Our target is transcription initiation factor TFIID subunit 6-like isoform X1 from Euphorbia lathyris, possibly a single domain of it. Every structure and binding outcome here comes from prediction rather than experiment.

The target sequence: MLSHLKSTQFKLYFHKIAELTLKKSDSKLFKQALVSLASDSGLHRLLPYFTYLIADEVSQNLNNFPILFALMRVTRSLLQNPHIHVEPYLHQLIPSIITYLVAKRLANRFSEIIGSLETSQQTWLLQYAKGKNFVPVLSKISHKFSLMLST

The starting design, a minibinder: DDDDDDDDDDDARLLADFLRKIVDVAIFAEVNGISDEDLLELLEAILRYYREARRRRREEEEEER

Co-folded model of the target and the binder:
């Protein structure tokens, strides 16, 4: 129950969940935090902070799938919570969700993306992705989500 | 361009439901080791459902007019 907490307690709660998400996502405490996020009725004031955290950390951790996965579990909990109105924040969440889906495939489906990158990035990525065969899956996901979001 | 009422709230609710399903399925697939091809089929089905729901809602708005 968070509906009666003071402002400083909200800051501590937010920072604790951020720490668990980024550093201890396989702990029992993180699993408890996910349940709290999906069920507590007092989270509305924290939504802008969580949506910012999710967007910022997704953009900074494109090569760290465990962190990306933990951020999506937080996203799921927020979307599942029946006591909060996430609708005003959906436009901030969409890029994070799309990035997760695409980034999950980057290590395995590299060759189609290379042509759209700068030359120096292409060289590094070719060496990293050598041996992976993921072209069909990434093409399907990227195409379908591009069509979905374009109206 | 003439959207100036509560229709945006209904669109937002449809979008929230769509994103909820997308994230649910993506996490389910990772936890249960679902293949990339099967995940894509599930995502495509959710997308078709969402687009159909949007189309029906817009048709209902035109008929109420």
């Amino acid at each position: 129950m968070l509906s009666h907490l003071k402002s400083t307690q909200f800051k501590l709660y937010f920072h604790k969940i951020a720490e668990l998400t980024l550093k201890k996502s396989d702990s029992k405490l993180f699993k408890q935090a996910l349940v709290s996020l999906a069920s507590d009725s007092g989270l509305h004031r924290l939504l802008p902070y969580f949506t910012y955290l999710i967007a910022d950390e997704v953009s900074q951790n494109l090569n760290n799938f465990p962190i990306l996965f933990a951020l999506m579990r937080v996203t799921r909990s927020l979307l599942q919570n029946p006591h909060i109105h996430v609708e005003p924040y959906l436009h901030q969440l969409i890029p994070s969700i799309i990035t997760y889906l695409v980034a999950k495939r980057l290590a395995n489906r590299f060759s189609e993306i290379i042509g759209s990158l700068e030359t120096s990035q292409q060289t590094w990525l070719l060496q990293y992705a050598k041996g992976k065969n993921f072209v069909p899956v990434l093409s399907k996901i990227s195409h379908k989500f591009s069509l979905m979001l374009s109206t | 361009d003439d959207d100036d009422d509560d229709d945006d709230d209904d669109d937002a609710r449809l979008l929230a439901d769509f994103l909820r399903k997308i994230v649910d399925v993506a996490i389910f697939a990772e936890v249960n080791g679902i293949s990339d091809e099967d995940l894509l089929e599930l995502l495509e089905a959710i997308l078709r459902y969402y687009r159909e729901a949007r189309r029906r809602r817009r048709e209902e708005e035109e008929e109420e007019r």

The binder's first helix lies across the target's helices. Its Leu15, Ala16, Leu19, Val23 and Ile27 cover a largely hydrophobic strip running from target Leu90 and Ile94, past Ile97 and Leu79, to Phe69. Binder Arg20, Asp24 and Glu30 add polar contacts, and Leu40, on the second helix, meets target Ile141.

Each trial alters the parent, meaning the best design so far. Residues named with numbers up to 65 are the binder's, and higher ones are the target's.

## Trial 1: positions 12, 37 and 39

We begin with valine in place of Ala12, aspartate in place of Glu37 and arginine in place of Leu39. Computed binding goes down. The binder shifts, though Val12 still touches target Glu87 and position 37 stays free. Arg39 puts a positive charge near target Lys104, so repulsion is a plausible cause.

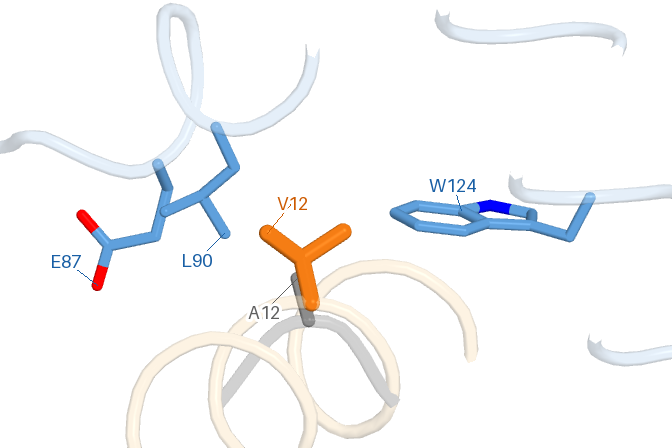
Valine in place of Ala12 near target Glu87, with the old binder laid onto the new pose; the old side chain is gray, the new one orange and target residues blue. In every panel, a dashed line is a polar contact in that particular model; the text goes by what most predictions agree on, which may be fewer bonds.

## Trial 2: positions 23 and 47

Tryptophan in place of Val23, with valine in place of Leu47, is predicted to weaken binding sharply. No reliable complex emerges. Val23 fits among target Arg76, Leu79 and Ile97, where an indole ring is probably too large. Leu47 has no lasting contact to lose.

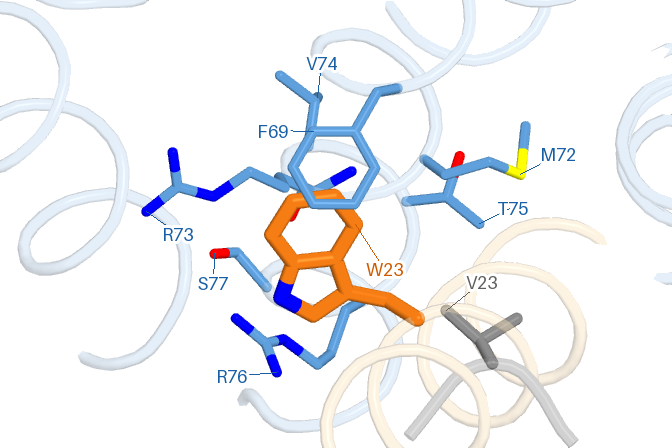
Tryptophan in place of Val23, overlaid on the parent's pose near target Met72 and Arg76.

## Trial 3: positions 16, 19 and 43

Next come glutamate in place of Ala16, lysine in place of Leu19 and arginine in place of Leu43. Computed binding falls steeply, leaving no trustworthy placement. All three put charge where nonpolar side chains met target Leu90, Ile94, Ile97 or, faintly, Phe145. Burying those charges is likely costly.

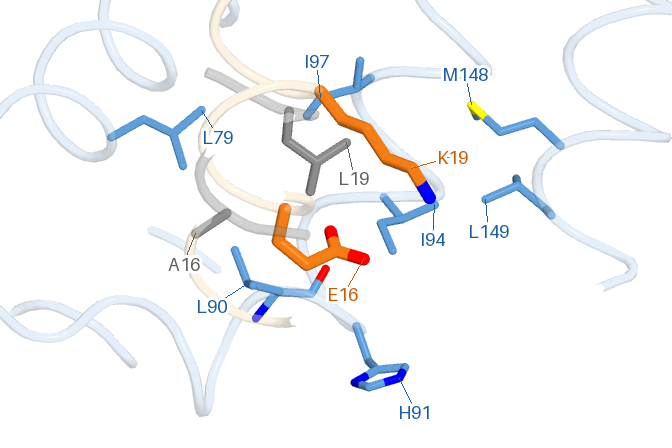
Lysine in place of Leu19 and glutamate in place of Ala16, overlaid on the parent's pose near target Leu90 and Ile94.

## Trial 4: positions 20 and 44

Isoleucine in place of Arg20 and aspartate in place of Glu44 are computed to be strongly unfavorable. The binder's position becomes uncertain. Arg20 hydrogen-bonds to the backbone of target Leu79, which an isoleucine side chain cannot do. That seems a greater loss than Glu44's glancing contact with Lys144.

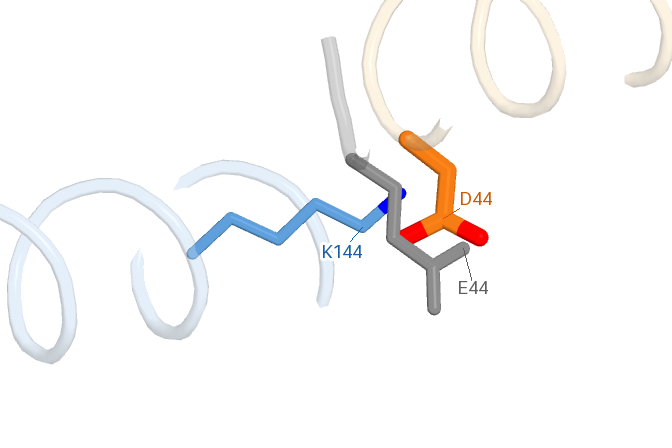
Aspartate in place of Glu44, near target Lys144.

## Trial 5: positions 12, 19 and 27

With valine in place of Ala12, arginine in place of Leu19 and valine in place of Ile27, computed binding drops a long way. No dependable pose remains. Val12 allowed one earlier, so suspicion falls on the charge facing target Ile94 and Ile97, or on shortening the side chain that covers Phe69.

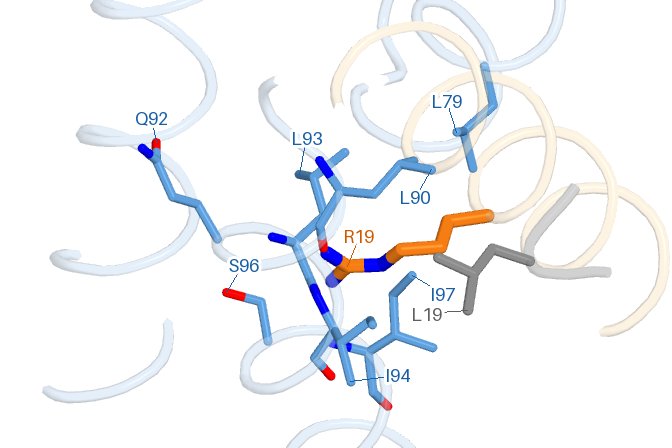
Arginine in place of Leu19, overlaid on the parent's pose near target Ile94 and Ile97.

## Trial 6: positions 22, 30 and 40

Here we have leucine in place of Ile22, isoleucine in place of Glu30 and glutamate in place of Leu40. They are predicted to weaken binding greatly. The model finds no convincing fit. Ile22 only grazes the target, but Ile30 cannot keep the salt bridge to Lys104, and Glu40 brings charge toward hydrophobic Ile141. Either could matter.

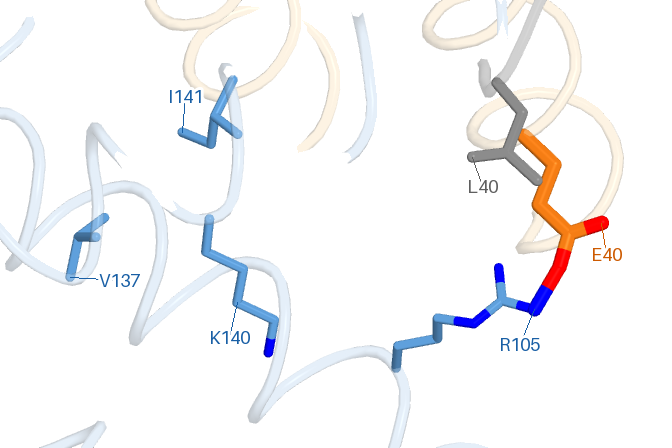
Glutamate in place of Leu40, near target Arg105 and Ile141.

## Trial 7: positions 13, 19 and 30

Tyrosine in place of Arg13, tyrosine in place of Leu19 and asparagine in place of Glu30 send computed binding far down. The placement is unresolved. Arg13 lies against target Glu87 and Glu30 pairs with Lys104, so two complementary charges disappear while a bulky ring enters the hydrophobic strip. We cannot separate these effects.

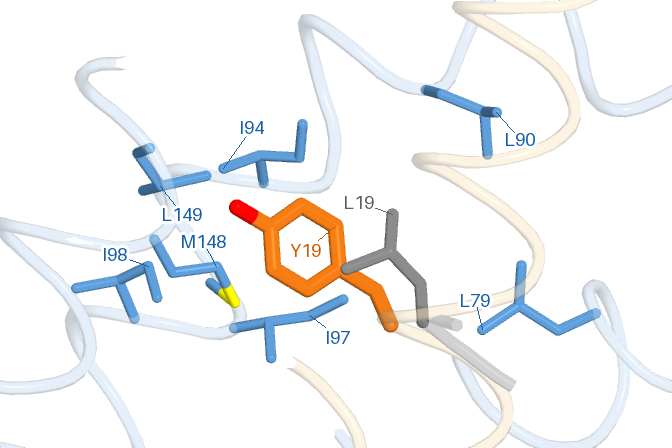
Tyrosine in place of Leu19, overlaid on the parent's pose near target Leu90 and Ile97.

## Trial 8: positions 24, 30 and 36

Now take asparagine in place of Asp24, aspartate in place of Glu30 and glutamate in place of Asp36. The set is computed to be highly unfavorable. These conservative substitutions leave no credible complex. Asp30 may be too short for target Lys104, though Asp24's hydrogen bond to Gln80 and Asp36's light touch on Arg105 could also be disturbed.

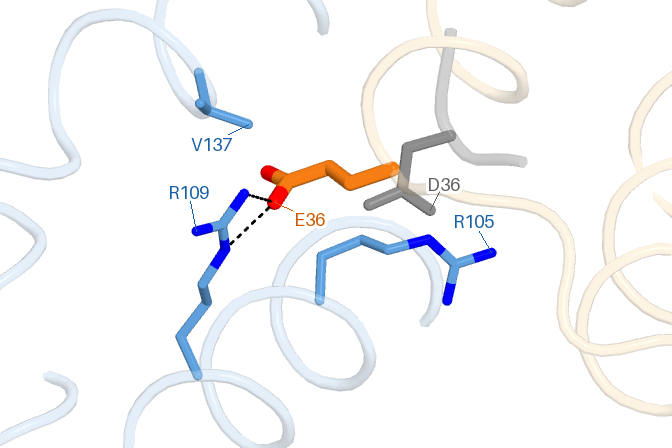
Glutamate in place of Asp36, near target Arg105 and Arg109.

## Trial 9: positions 15, 16 and 47

Valine in place of Leu15, serine in place of Ala16 and phenylalanine in place of Leu47 are predicted to weaken binding. Ser16 gains a hydrogen bond to target Glu87, and Phe47 brushes Leu117. But the binder moves: Val15 trades Ile94 for Trp124 and Leu125, Leu19 leaves Leu90, and Arg20 loses its backbone bond. The losses apparently outweigh the gains.

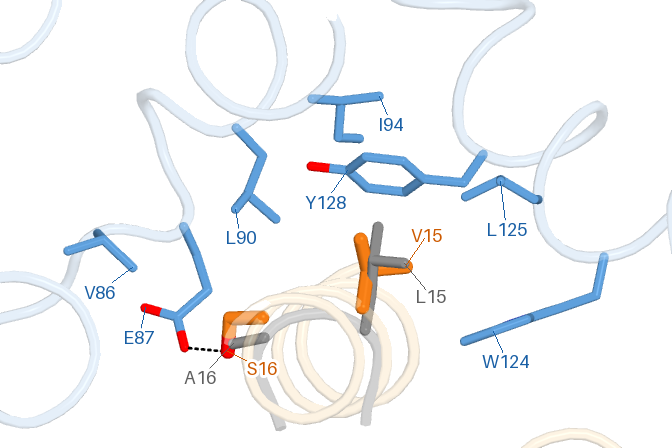
Valine in place of Leu15 and serine in place of Ala16 near target Glu87 and Leu90, with the old binder overlaid.

## Trial 10: positions 12, 23 and 39

For tyrosine in place of Ala12, tyrosine in place of Val23 and glutamate in place of Leu39, computed binding goes down drastically. The binder has no well-defined position. As with tryptophan, a ring at 23 may crowd target Arg76 and Leu79, although the substitutions near Glu87 and Lys104 may contribute.

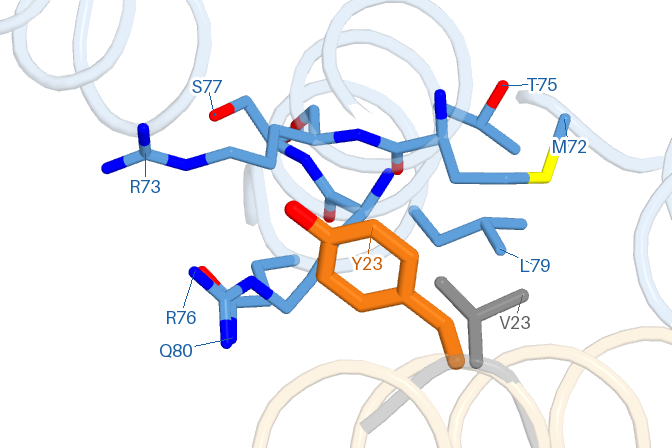
Tyrosine in place of Val23, overlaid on the parent's pose near target Arg76 and Leu79.

## Trial 11: positions 12 and 40

Leucine in place of Ala12 and alanine in place of Leu40 are predicted to strengthen binding. Leu12 still rests on target Glu87, while Ala40 meets Arg109 instead of Ile141. The pose shifts, costing Asp24 its bond to Gln80. Perhaps the smaller side chain lets the second helix settle better, but neither substitution is tested alone. This design becomes the parent.

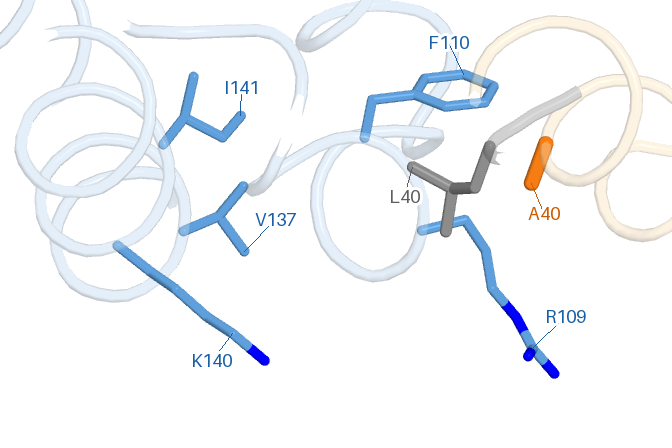
Alanine in place of Leu40, near target Arg109 and Ile141.

## Trial 12: positions 9, 16 and 47

With methionine in place of Asp9, arginine in place of Ala16 and valine in place of Leu47, computed binding goes up. Where alanine touched only target Leu90, Arg16 also hydrogen-bonds to the backbones of Leu79, Asn81 and Ile84 and forms a salt bridge with Glu87. Arginine suits this rim of carbonyls and acid, and probably drives the gain, even as Arg20 gives up its own bond to Leu79. Met9 skims Glu87, and Val47 keeps Met148 but leaves Glu112 and Ile113. All three are carried forward.

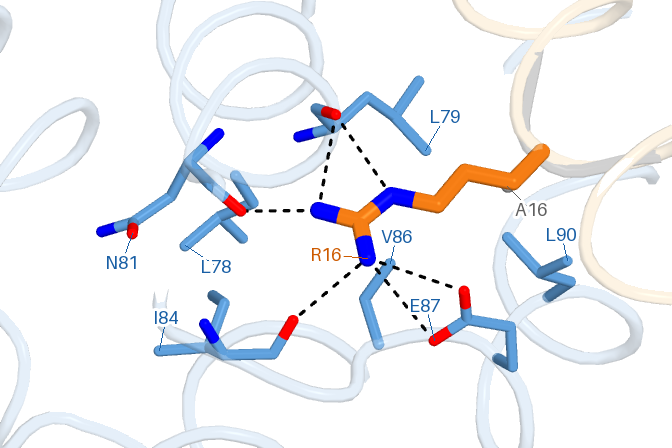
Arginine in place of Ala16, among target Leu79, Asn81, Ile84 and Glu87.

## Trial 13: positions 36, 50 and 58

Glutamine in place of Asp36, leucine in place of Tyr50 and glutamine in place of Arg58 are computed to be very unfavorable. In this parent, Asp36 forms a salt bridge with target Lys104, which neutral Gln36 merely touches. Leu50 loses tyrosine's packing against Leu149, and position 58 stays free. The second helix seems to lose two supports.

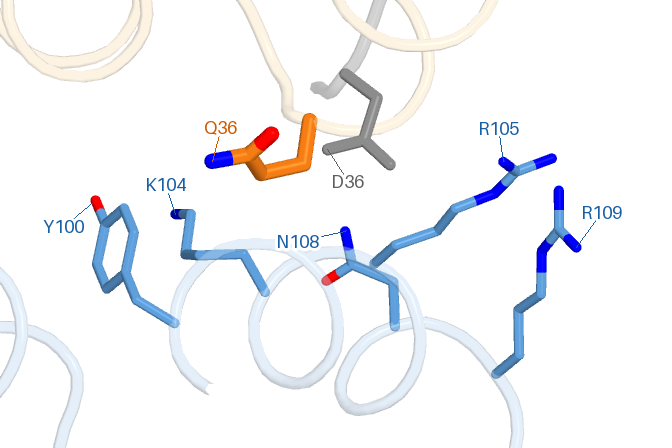
Glutamine in place of Asp36, near target Lys104 and Arg105.

## Trial 14: positions 19, 20 and 51

Given tyrosine in place of Leu19, methionine in place of Arg20 and alanine in place of Arg51, computed binding declines. This time Tyr19 is accommodated, touching target Ile94 and Ile97 but not Leu90. Met20 preserves the packing on Leu79 and Gln80. Ala51 loses Met148, and the shifted Arg16 loses its bond to Ile84, so the cost may be shared.

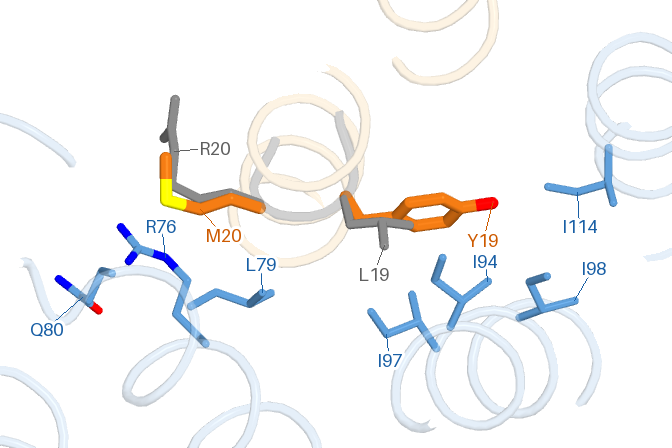
Tyrosine in place of Leu19 and methionine in place of Arg20 near target Leu79 and Ile94, with the old binder overlaid.

## Trial 15: positions 24 and 54

Leucine in place of Asp24 and histidine in place of Arg54 are predicted to weaken binding severely. Leu24 still lies against target Arg76, though without a complementary charge. The shorter His54 loses arginine's hydrogen bond to the backbone of Leu149, and the binder shifts. These changes only partly explain so large a drop.

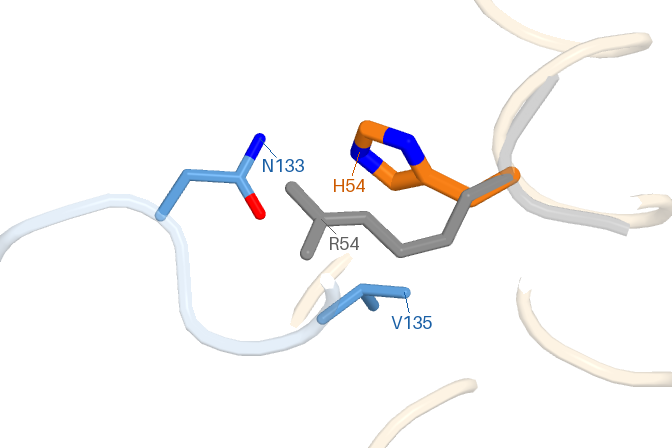
Histidine in place of Arg54 near target Asn133 and Val135, with the old binder overlaid.

## Trial 16: positions 23 and 31

Leucine in place of Val23 and leucine in place of Val31 leave computed binding about level. Leu23 adds contacts with target Met72 and Thr75, and Leu31 sits more firmly on Phe69. Modest aliphatic growth appears tolerated, but extra contact brings no predicted gain. The parent stays.

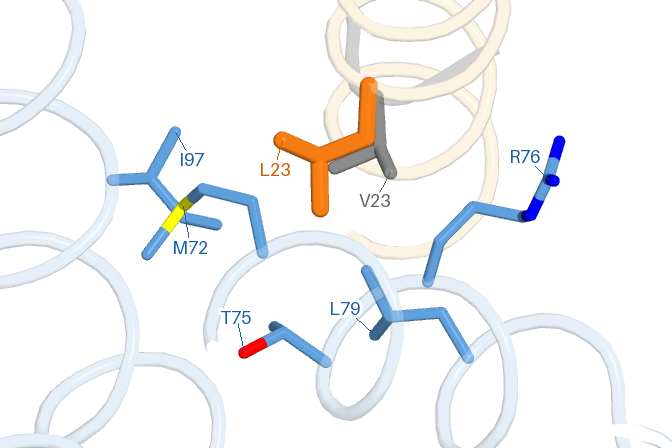
Leucine in place of Val23 near target Met72 and Thr75, with the old binder overlaid.

## Trial 17: positions 12, 16 and 37

Methionine in place of Leu12, leucine in place of Arg16 and asparagine in place of Glu37 are computed to be unfavorable. Met12 reaches target Trp124, while Asn37 loses a faint contact with Arg109. Leu16 touches Glu87 and Leu90 but cannot make arginine's hydrogen bonds or salt bridge. That is the likeliest cost, even though Arg20 regains its bond to Leu79.

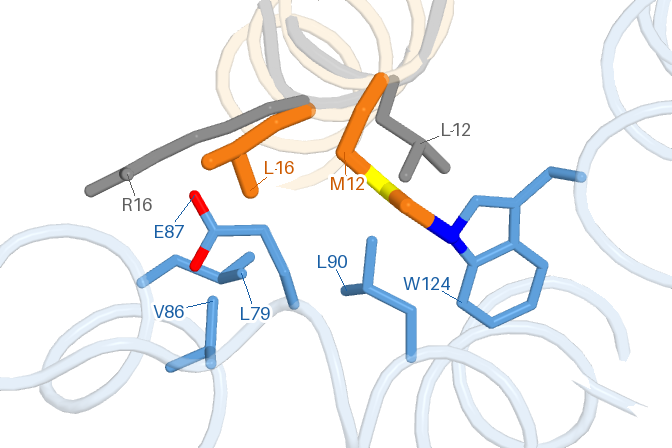
Leucine in place of Arg16 and methionine in place of Leu12 near target Glu87 and Trp124, with the old binder overlaid.

## Trial 18: positions 15, 27 and 50

With aspartate in place of Leu15, phenylalanine in place of Ile27 and tryptophan in place of Tyr50, computed binding plunges. No reliable arrangement is found. Asp15 offers charge to hydrophobic target Leu90, while larger side chains may crowd Phe69 and Met72 at position 27, and Leu149 at 50.

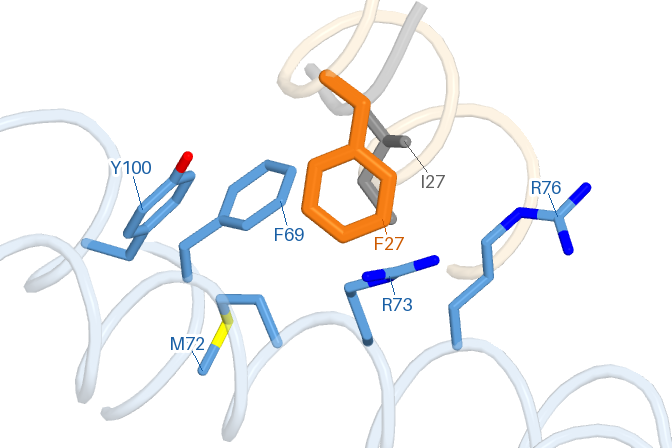
Phenylalanine in place of Ile27, near target Phe69, Met72 and Arg76.

## What this target wants

The best design comes from trial 12 and carries Met9, Leu12, Arg16, Ala40 and Val47. It has a confidently modelled interface and is predicted to bind more strongly than the start.

Its sequence: DDDDDDDDMDDLRLLRDFLRKIVDVAIFAEVNGISDEDLAELLEAIVRYYREARRRRREEEEEER

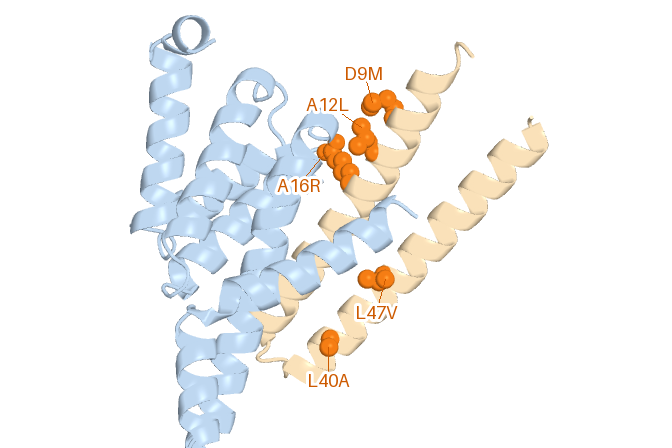
The final complex, with the target pale blue, the binder pale orange and side chains that differ from the start as orange spheres.

Since substitutions always come in groups, the lessons for each position are inferences. The predictions favor an aliphatic core on the binder's first helix: leucines at 15 and 19 against target Leu90, Ile94 and Ile97, valine or leucine at 23, and isoleucine at 27 against Phe69.

Around that core, they favor arginine at 16 for the target's Leu79 to Glu87 stretch, and Glu30 and Asp36 for Lys104. On the second helix, they favor a small residue at 40, Tyr50 and Arg51 against target Leu149 and Met148, and Arg54 reaching the Leu149 backbone.

They disfavor charge at 15 or 19, aromatic rings at 19, 23 or 27, positive charge beside target Lys104, and shortening or neutralizing the acids that pair with it.